# Minibinder variants against a putative adenylate cyclase

The target was a putative adenylate cyclase from Actinomycetes.

Target sequence: MSTFTGGSARNPHTGTIYRHTVSIVDTDHDDADTRALAEAIESILLGGDRTLSPNDLAERTGIDADYSRRLWRSMGFPITDDDAITLTDNDLAAMKRVKHALDLGVVSPATMTALARQTGQVFSQLAESEGNELFRVALSAVNDDPDGKDALVRLLADDLVPLIESMHSYVWRRQLAAYVARTVARYERSGTADVDVTVGFADISGYTSLSRHATESDLAGLLELFESVATDAVGAHDGRVVKLIGDAVLFTTAEPTAGVAIAAELLALWPADRPPVRAGLATGTVLRRVGDVFGPTVNIASRLTSLSRPNEVRVDEKTAAALVDRHRLVEQDPQDVRGYDGLRSWTLMSGP

Starting binder sequence: SEGENDQEKYRRFLKEYKGFDEAALELYDKFDEADDLTPEEIKENIIRVFKKYGIDVEKLPEVLEFLLKLFEDFLERKGRWRRRR

Predicted structure:
């Protein structure tokens, strides 16, 4: 009985007609109702109530307890008390699937941990964004309907959570299909698994200095714009965004020409009344780990970006060699930078 | 001559040392989770993990120097968003 006659016991014409009504003051009941709503939402999101401890999961799955703690920490949910009742039947089912995959040898324990970490990081960001939107929906539902809390629970369970899950599954499958297509194309071009990629790094020039003086709102707007513009530029040229990390993007392409096209388009799309962007590209072998790239090619691209002037695109020797027929490049003086004596670079010159 | 760059060194090490990539990826995972590593801790972890894969980098100064640079650069990028002051 959430908002019933109690809060509106007064008839506009006479407040005395309901002298035996009035139940509860709205402090303790509101707290209890809020707690019950939160528990209902949690149960919907987790797919059930918390009934199991971490020790229960380890015993029932056979997964090494230390390894299980590493997995949970990697996903973002560190276990602080192995006997606390914190886990659900869905957690048990998920860990049984993990155990099965490990037993089949499909994935190593180290790879499973790395996947858990990446998955946890990505979904934490999504949950924040989607949670903000669900909060806005919840406020509207409560304000518009005295029974809004019950309606919200039903909306979440029947419509919104299933919708969000289906969209995540769809987008994930779409991205995996794109990955397969890119991988097949690489093998068809090279005939080997050891294929070079072009790595690009771009950032907002002078962001560190700006971040000390600008308002939080101005910085948030700038970063949202950068994310949008960078994502659009990368997608327009068949690149893959590897990471967006505040004021910087890390991306890859199969070919150097696509990498340069992305950098050029990012600079062209970036508003002239904002702090300018700069970029650095390198081509070579990378280590790939759970959607991320790692290794010296990535480091060189990052160093070249740091050496770049505002609105400058710098490339390494291998990238420059691939671009010489179609682009105007100016070799820069070799520079000594941390870890690299005499690092060579070429600046990509815009038109004629 | 400017010598062998890091990309060329990486390819060479991959060919010369079986398990090199697996050891590097294990270190990547370990360092991605870690906070406030000292240079000595970085070196100790590199030595320990590579030895697990049969590569005694203490006897391979060129390889160890490459790995120190590789992981210091990774950690520097990671720290950009964490602030260190």
């Amino acid at each position: 009985m959430s908002t019933f006659t109690g809060g509106s016991a007064r008839n506009p014409h006479t407040g005395t007609i309901y002298r035996h009504t009035v139940s509860i003051v709205d402090t303790d009941h509101d707290d209890a109702d809020t707690r019950a709503l939160a528990e209902a939402i949690e149960s919907i999101l987790l797919g059930g109530d918390r009934t199991l401890s971490p020790n229960d999961l380890a015993e029932r799955t056979g997964i090494d307890a230390d390894y299980s703690r590493r997995l949970w920490r990697s996903m973002g949910f560190p276990i602080t008390d192995d006997d606390a009742i914190t886990l659900t039947d869905n957690d048990l089912a998920a860990m049984k699937r993990v155990k099965h995959a490990l037993d089949l040898g499909v994935v190593s324990p180290a790879t499973m941990t790395a996947l858990a970490r990446q998955t946890g990081q990505v979904f934490s960001q999504l949950a924040e964004s989607e949670g903000n939107e669900l909060f806005r929906v919840a406020l509207s539902a409560v304000n518009d309907d005295p029974d809004g809390k019950d309606a919200l629970v039903r909306l979440l369970a029947d419509d919104l959570v299933p919708l969000i899950e289906s969209m995540h599954s769809y987008v994930w499958r779409r991205q995996l299909a794109a990955y397969v297509a890119r991988t097949v194309a690489r093998y068809e071009r090279s005939g080997t698994a050891d294929v070079d990629v072009t790595v690009g790094f771009a950032d907002i020039s002078g962001y560190t200095s700006l971040s000390r003086h600008a308002t939080e709102s101005d910085l948030a707007g700038l970063l949202e714009l950068f994310e949008s513009v960078a994502t659009d530029a990368v997608g327009a040229h068949d690149g893959r965004v590897v990471k967006l990390i505040g004021d910087a993007v890390l991306f890859t392409t199969a070919e150097p020409t696509a990498g340069v096209a992305i950098a050029a388009e990012l600079l062209a799309l970036w508003p002239a009344d904002r702090p300018p962007v700069r970029a650095g590209l390198a081509t070579g072998t990378v280590l790939r780990r759970v959607g991320d790239v790692f290794g010296p090619t990535v480091n060189i691209a990052s160093r070249l970006t740091s050496l770049s002037r505002p609105n400058e695109v710098r490339v390494d020797e291998k990238t420059a060699a691939a671009l010489v027929d179609r682009h105007r490049l100016v070799e820069q003086d070799p520079q000594d930078v941390r870890g690299y004596d005499g690092l060579r670079s070429w600046t990509l010159m815009s038109g004629p | 001559s400017e010598g062998e760059n890091d990309q060329e060194k990486y390819r060479r090490f991959l060919k010369e040392y079986k398990g090199f990539d697996e050891a590097a990826l294990e270190l990547y995972d370990k360092f991605d989770e870690a906070d406030d590593l000292t240079p000595e801790e970085i070196k100790e972890n590199i030595i320990r993990v590579f030895k697990k894969y049969g590569i005694d980098v203490e006897k391979l100064p060129e390889v160890l120097e490459f790995l120190l640079k590789l992981f210091e650069d990774f950690l520097e990028r990671k720290g950009r968003w964490r602030r260190r002051r």

Every structure, gain, loss and neutral result described here was computed rather than measured.

## Contacts along binder helices 4 and 2

The first candidate changed W to F at position 81 in helix 4, where tryptophan rested against target I245 and A248. The mutation was computed to be neutral and was not kept. F81 held those contacts and reached target F201, while binder E72 lost its salt bridge to target R338. A smaller aromatic ring apparently sufficed on this hydrophobic patch.

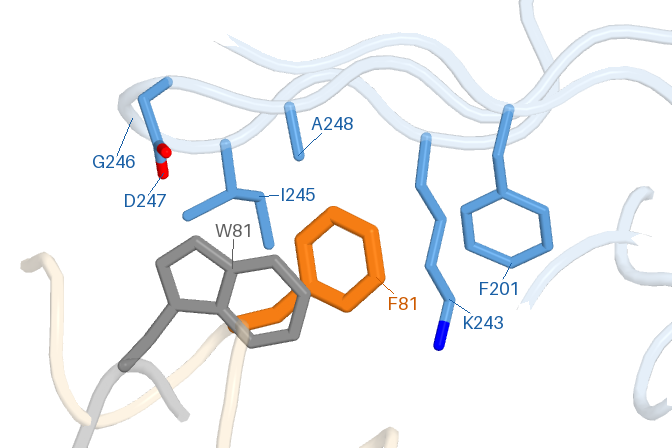
W to F at position 81, with the old side chain gray, the new one orange, and target residues including F201, I245 and A248 blue. Throughout, dashed lines are the polar contacts of just the one model drawn; a bond that most other predictions lack is treated as absent in the text.

In helix 2, Y to D at position 28 replaced a tyrosine that lay against target R289 and F294 and hydrogen-bonded to D292. The computed effect was negligible, so the starting design remained the incumbent. D28 only grazed F294, and binder D29 lost its salt bridge to R289. New contacts from binder Y10 to target G295 and binder D21 to target L287 may have compensated.

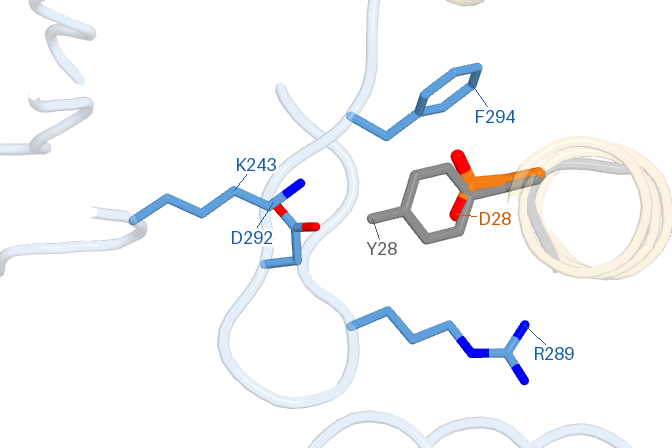
Y to D at position 28, beside target R289, D292 and F294.

F to I at position 66 altered a helix 4 residue that touched target P296. This candidate came out level with the incumbent and was set aside. I66 had no lasting target contact, suggesting that the ring's packing against proline contributed little.

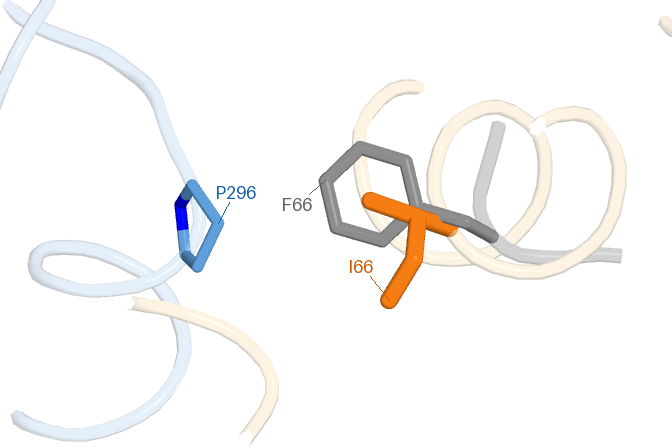
F to I at position 66, with target P296.

Further along helix 4, E to G at position 76 removed a glutamate that paired with target R303 and R338. No appreciable change was computed, and E76 stayed. Glycine made no stable contact, so these salt bridges appeared dispensable, as ion pairs can be when water competes for the charges.

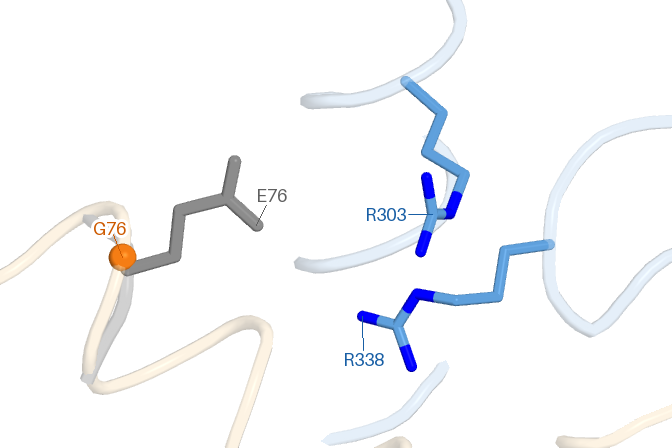
E to G at position 76, near target R303 and R338.

## Helix 4 and the binder's C terminus

The next mutation was R to Y at position 77, where arginine leaned on target F201 and hydrogen-bonded to N299. It was computed to be favorable, and the candidate became the incumbent. Y77 still met F201 but lacked the hydrogen bond. With no new contact to explain the gain, one possible cause was the removal of positive charge from a helix facing several basic target residues.

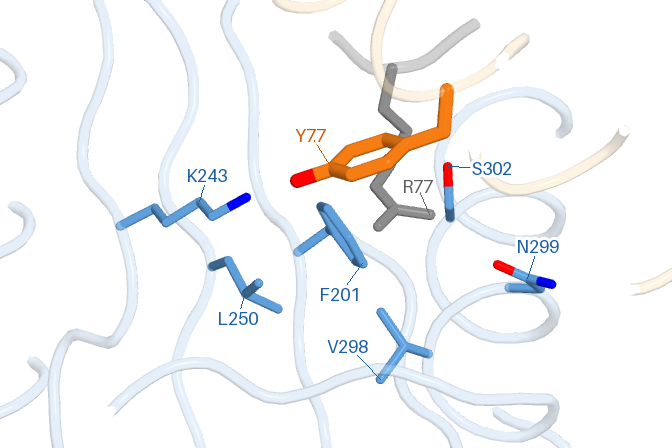
R to Y at position 77, among target F201, K243, N299 and S302.

At the C terminus, R to L at position 85 changed a loop residue in contact with target I245. The computed outcome was neutral, and arginine was retained. Leucine also touched I245, and binder W81 gained contact with target L250, but a more hydrophobic chain end seemed to offer no advantage.

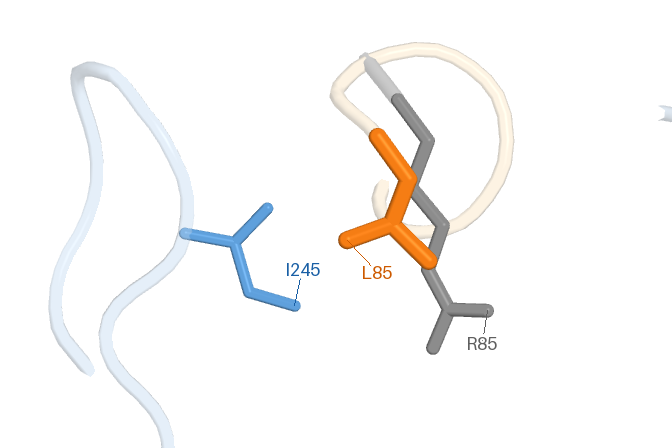
R to L at position 85, with target I245.

K to G at position 69 removed a helix 4 side chain that lay against target G339 and hydrogen-bonded to its backbone. Computed to be favorable, this mutation joined Y77 in the incumbent. The G69 backbone hydrogen-bonded to target R338. Binder N5 now touched target Y340, and binder D6 settled against G339 with a hydrogen bond between their backbones. Removing the lysine may have let this target loop approach the binder's N terminus, outweighing glycine's usual cost in a helix.

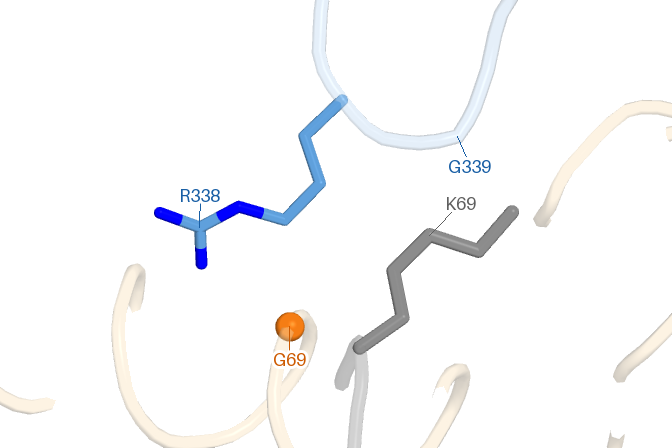
K to G at position 69, beside target R338 and G339.

One turn along, D to Y at position 73 replaced an aspartate that contacted target N299 and formed salt bridges with R303 and R338. The exchange was computed to be unfavorable and was dropped. Y73 lay against target N299, S302 and R303 and hydrogen-bonded to S302. The aspartate's salt bridges were gone, however, as was a hydrogen bond from the binder L70 backbone to N299. A small acidic side chain probably suited this arginine-flanked site better than a bulky ring.

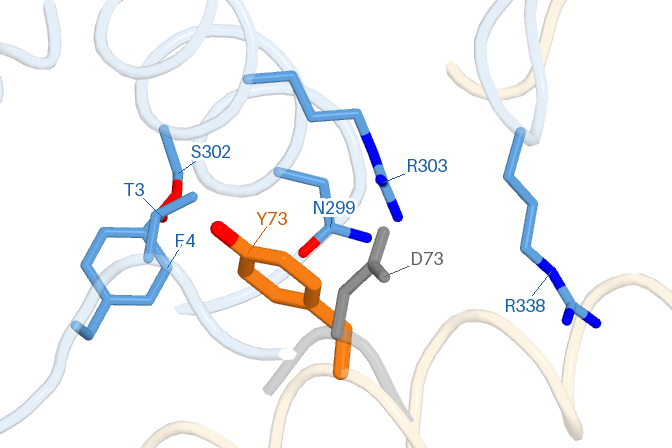
D to Y at position 73, among target N299, S302, R303 and R338.

## The binder's N-terminal loop and the interface edges

In the N-terminal loop, N to M at position 5 changed the residue resting on target Y340. This candidate was computed to be unfavorable, leaving the incumbent in place. M5 still touched Y340, but the backbone hydrogen bond between binder D6 and target G339 disappeared, and binder W81 lost contact with target F201 and L250. Methionine may have shifted the loop and the binder's seating.

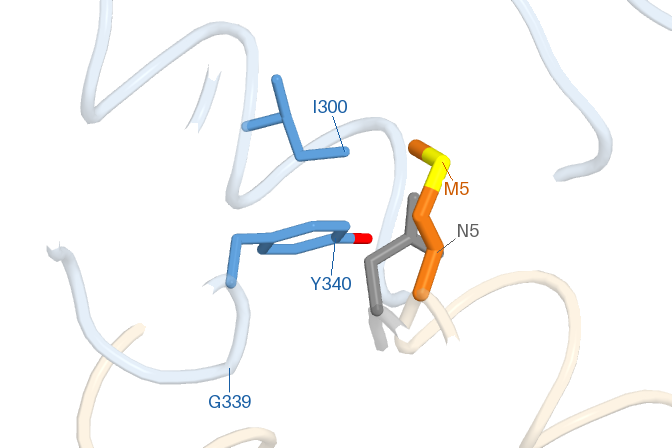
N to M at position 5, near target I300, G339 and Y340.

E to Q at position 33 neutralized a helix 2 glutamate that only brushed target R117 in the incumbent. The computed result was essentially unchanged, and E33 was kept. Q33 pressed against R117 and hydrogen-bonded to it, while binder Y77 gained contact with target S302. The hydrogen bond may simply have offset the lost charge attraction.

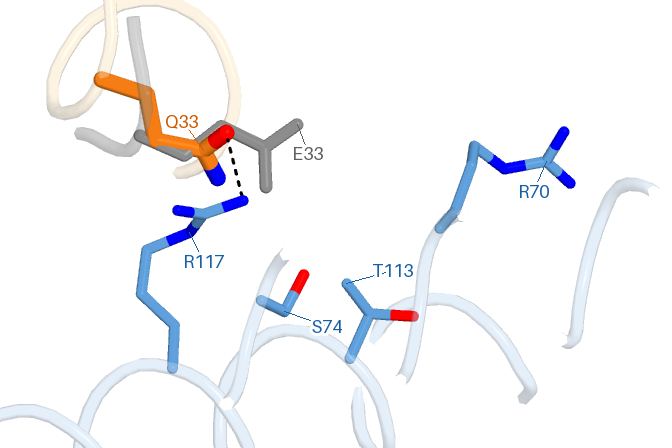
E to Q at position 33, with target S74, T113 and R117.

Another candidate carried N to F at position 5, putting an aromatic ring where asparagine met target Y340. It was computed to be unfavorable and was discarded. F5 kept that contact, and binder D6 and Q7 reached target P296, but D6 again lost its backbone bond to target G339. Both hydrophobic replacements shared this loss, suggesting that the small, polar asparagine supported the required loop geometry.

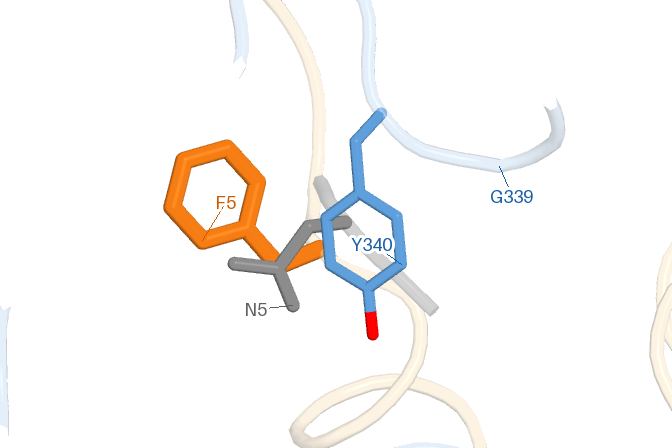
N to F at position 5, beside target G339 and Y340.

Near the end of helix 4, R to H at position 82 altered a residue without a persistent target partner. The mutation was computed to be neutral and was not adopted. Histidine likewise made no lasting contact, the likely reason for the small effect. Elsewhere, binder W81 gained contact with target L244, and binder L25 lost contact with target L287.

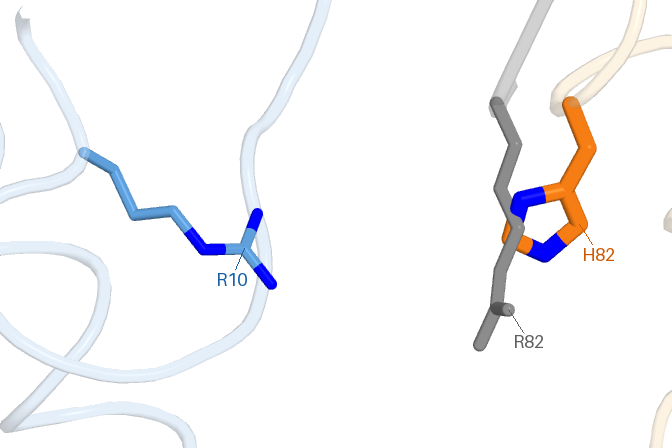
R to H at position 82, with target R10.

## The surfaces around target D194 and F201

In helix 1, L to R at position 14 replaced a leucine that had no stable contact with the target. The change was computed to be favorable and was carried forward with G69 and Y77. R14 formed a salt bridge with target D194. Binder D21 and Y28 both met target L287, and Y28 traded its hydrogen bond to target D292 for one to the G295 backbone. The gain could have reflected the ion pair, the greater polarity or this rearrangement.

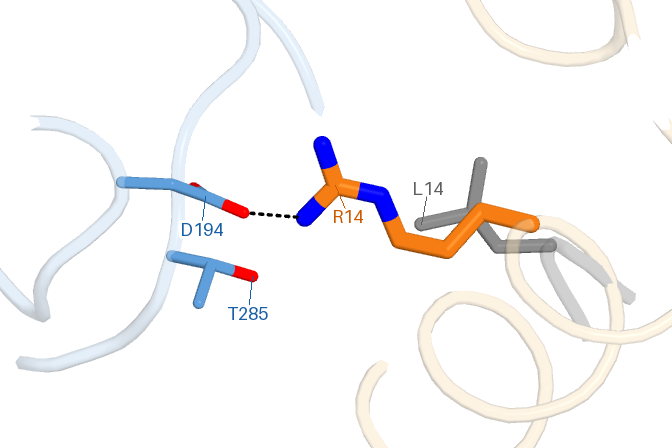
L to R at position 14, near target D194 and T285.

R to H at position 14 then replaced the arginine paired with target D194. The candidate was computed to be on a par with the incumbent, which kept R14. H14 had no lasting target contact, and binder Y28 returned to target R289 and D292. Neither the salt bridge nor the Y28 shift therefore seemed essential, and having a polar residue in place of leucine may have mattered more.

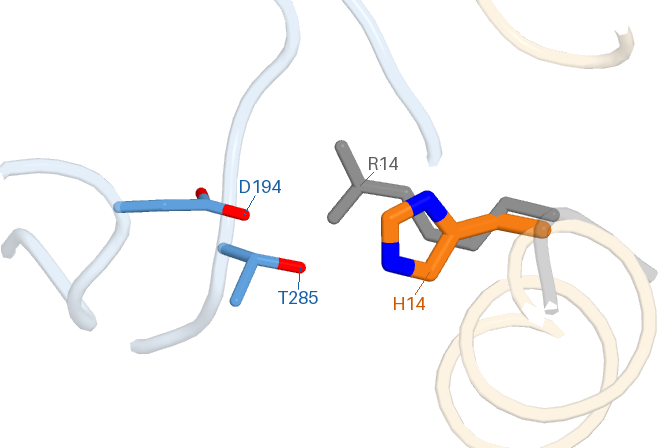
R to H at position 14, near target D194 and T285.

In helix 4, Y to Q at position 77 removed a ring that by then touched target F201, V298 and S302. The computed effect was neutral, and Y77 remained. Q77 contacted S302 and hydrogen-bonded to target N299, while the binder L70 backbone lost its bond to N299. Since glutamine matched tyrosine, the earlier gain over arginine plausibly owed more to charge removal than to aromatic packing.

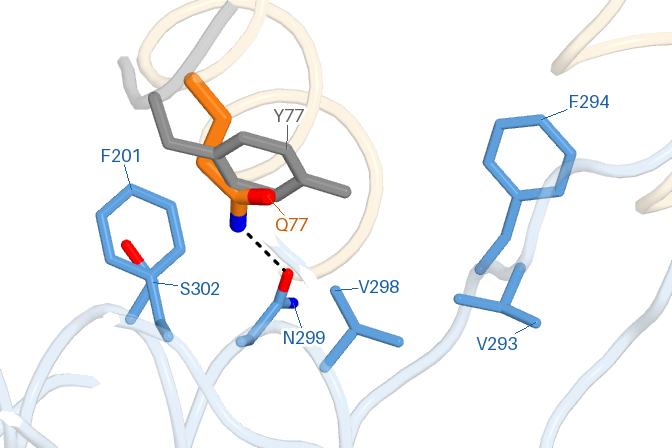
Y to Q at position 77, among target F201, V298, N299 and S302.

## The interface as a whole

The best design combined R to Y at position 77, K to G at position 69 and L to R at position 14. It was computed to be far more favorable than the start, with a confidently predicted interface.

Final binder sequence: SEGENDQEKYRRFRKEYKGFDEAALELYDKFDEADDLTPEEIKENIIRVFKKYGIDVEKLPEVLEFLLGLFEDFLEYKGRWRRRR

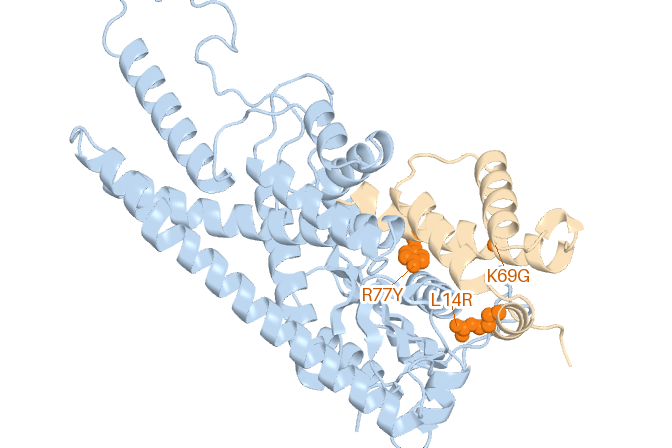
The final complex, with the target pale blue, the binder pale orange and the side chains that differ from the start as orange spheres.

Helix 4 carried much of the modelled interface. Binder W81 covered the hydrophobic patch around target F201, I245 and L250, while binder D73 paired with target R303 and R338. Binder Y10, L25 and Y28 gathered around target L287, and binder N5 and D6 held the target loop at G339 and Y340.

On the binder, the predictions favored an uncharged tyrosine or glutamine at position 77, glycine over lysine at 69, and a polar arginine or histidine at 14. They tolerated a smaller aromatic ring at 81 and, individually, the loss of contacts at 28, 66 and 76. They favored keeping aspartate at 73 and asparagine at 5, and avoiding a bulky neutral ring at the former or large hydrophobic side chains at the latter.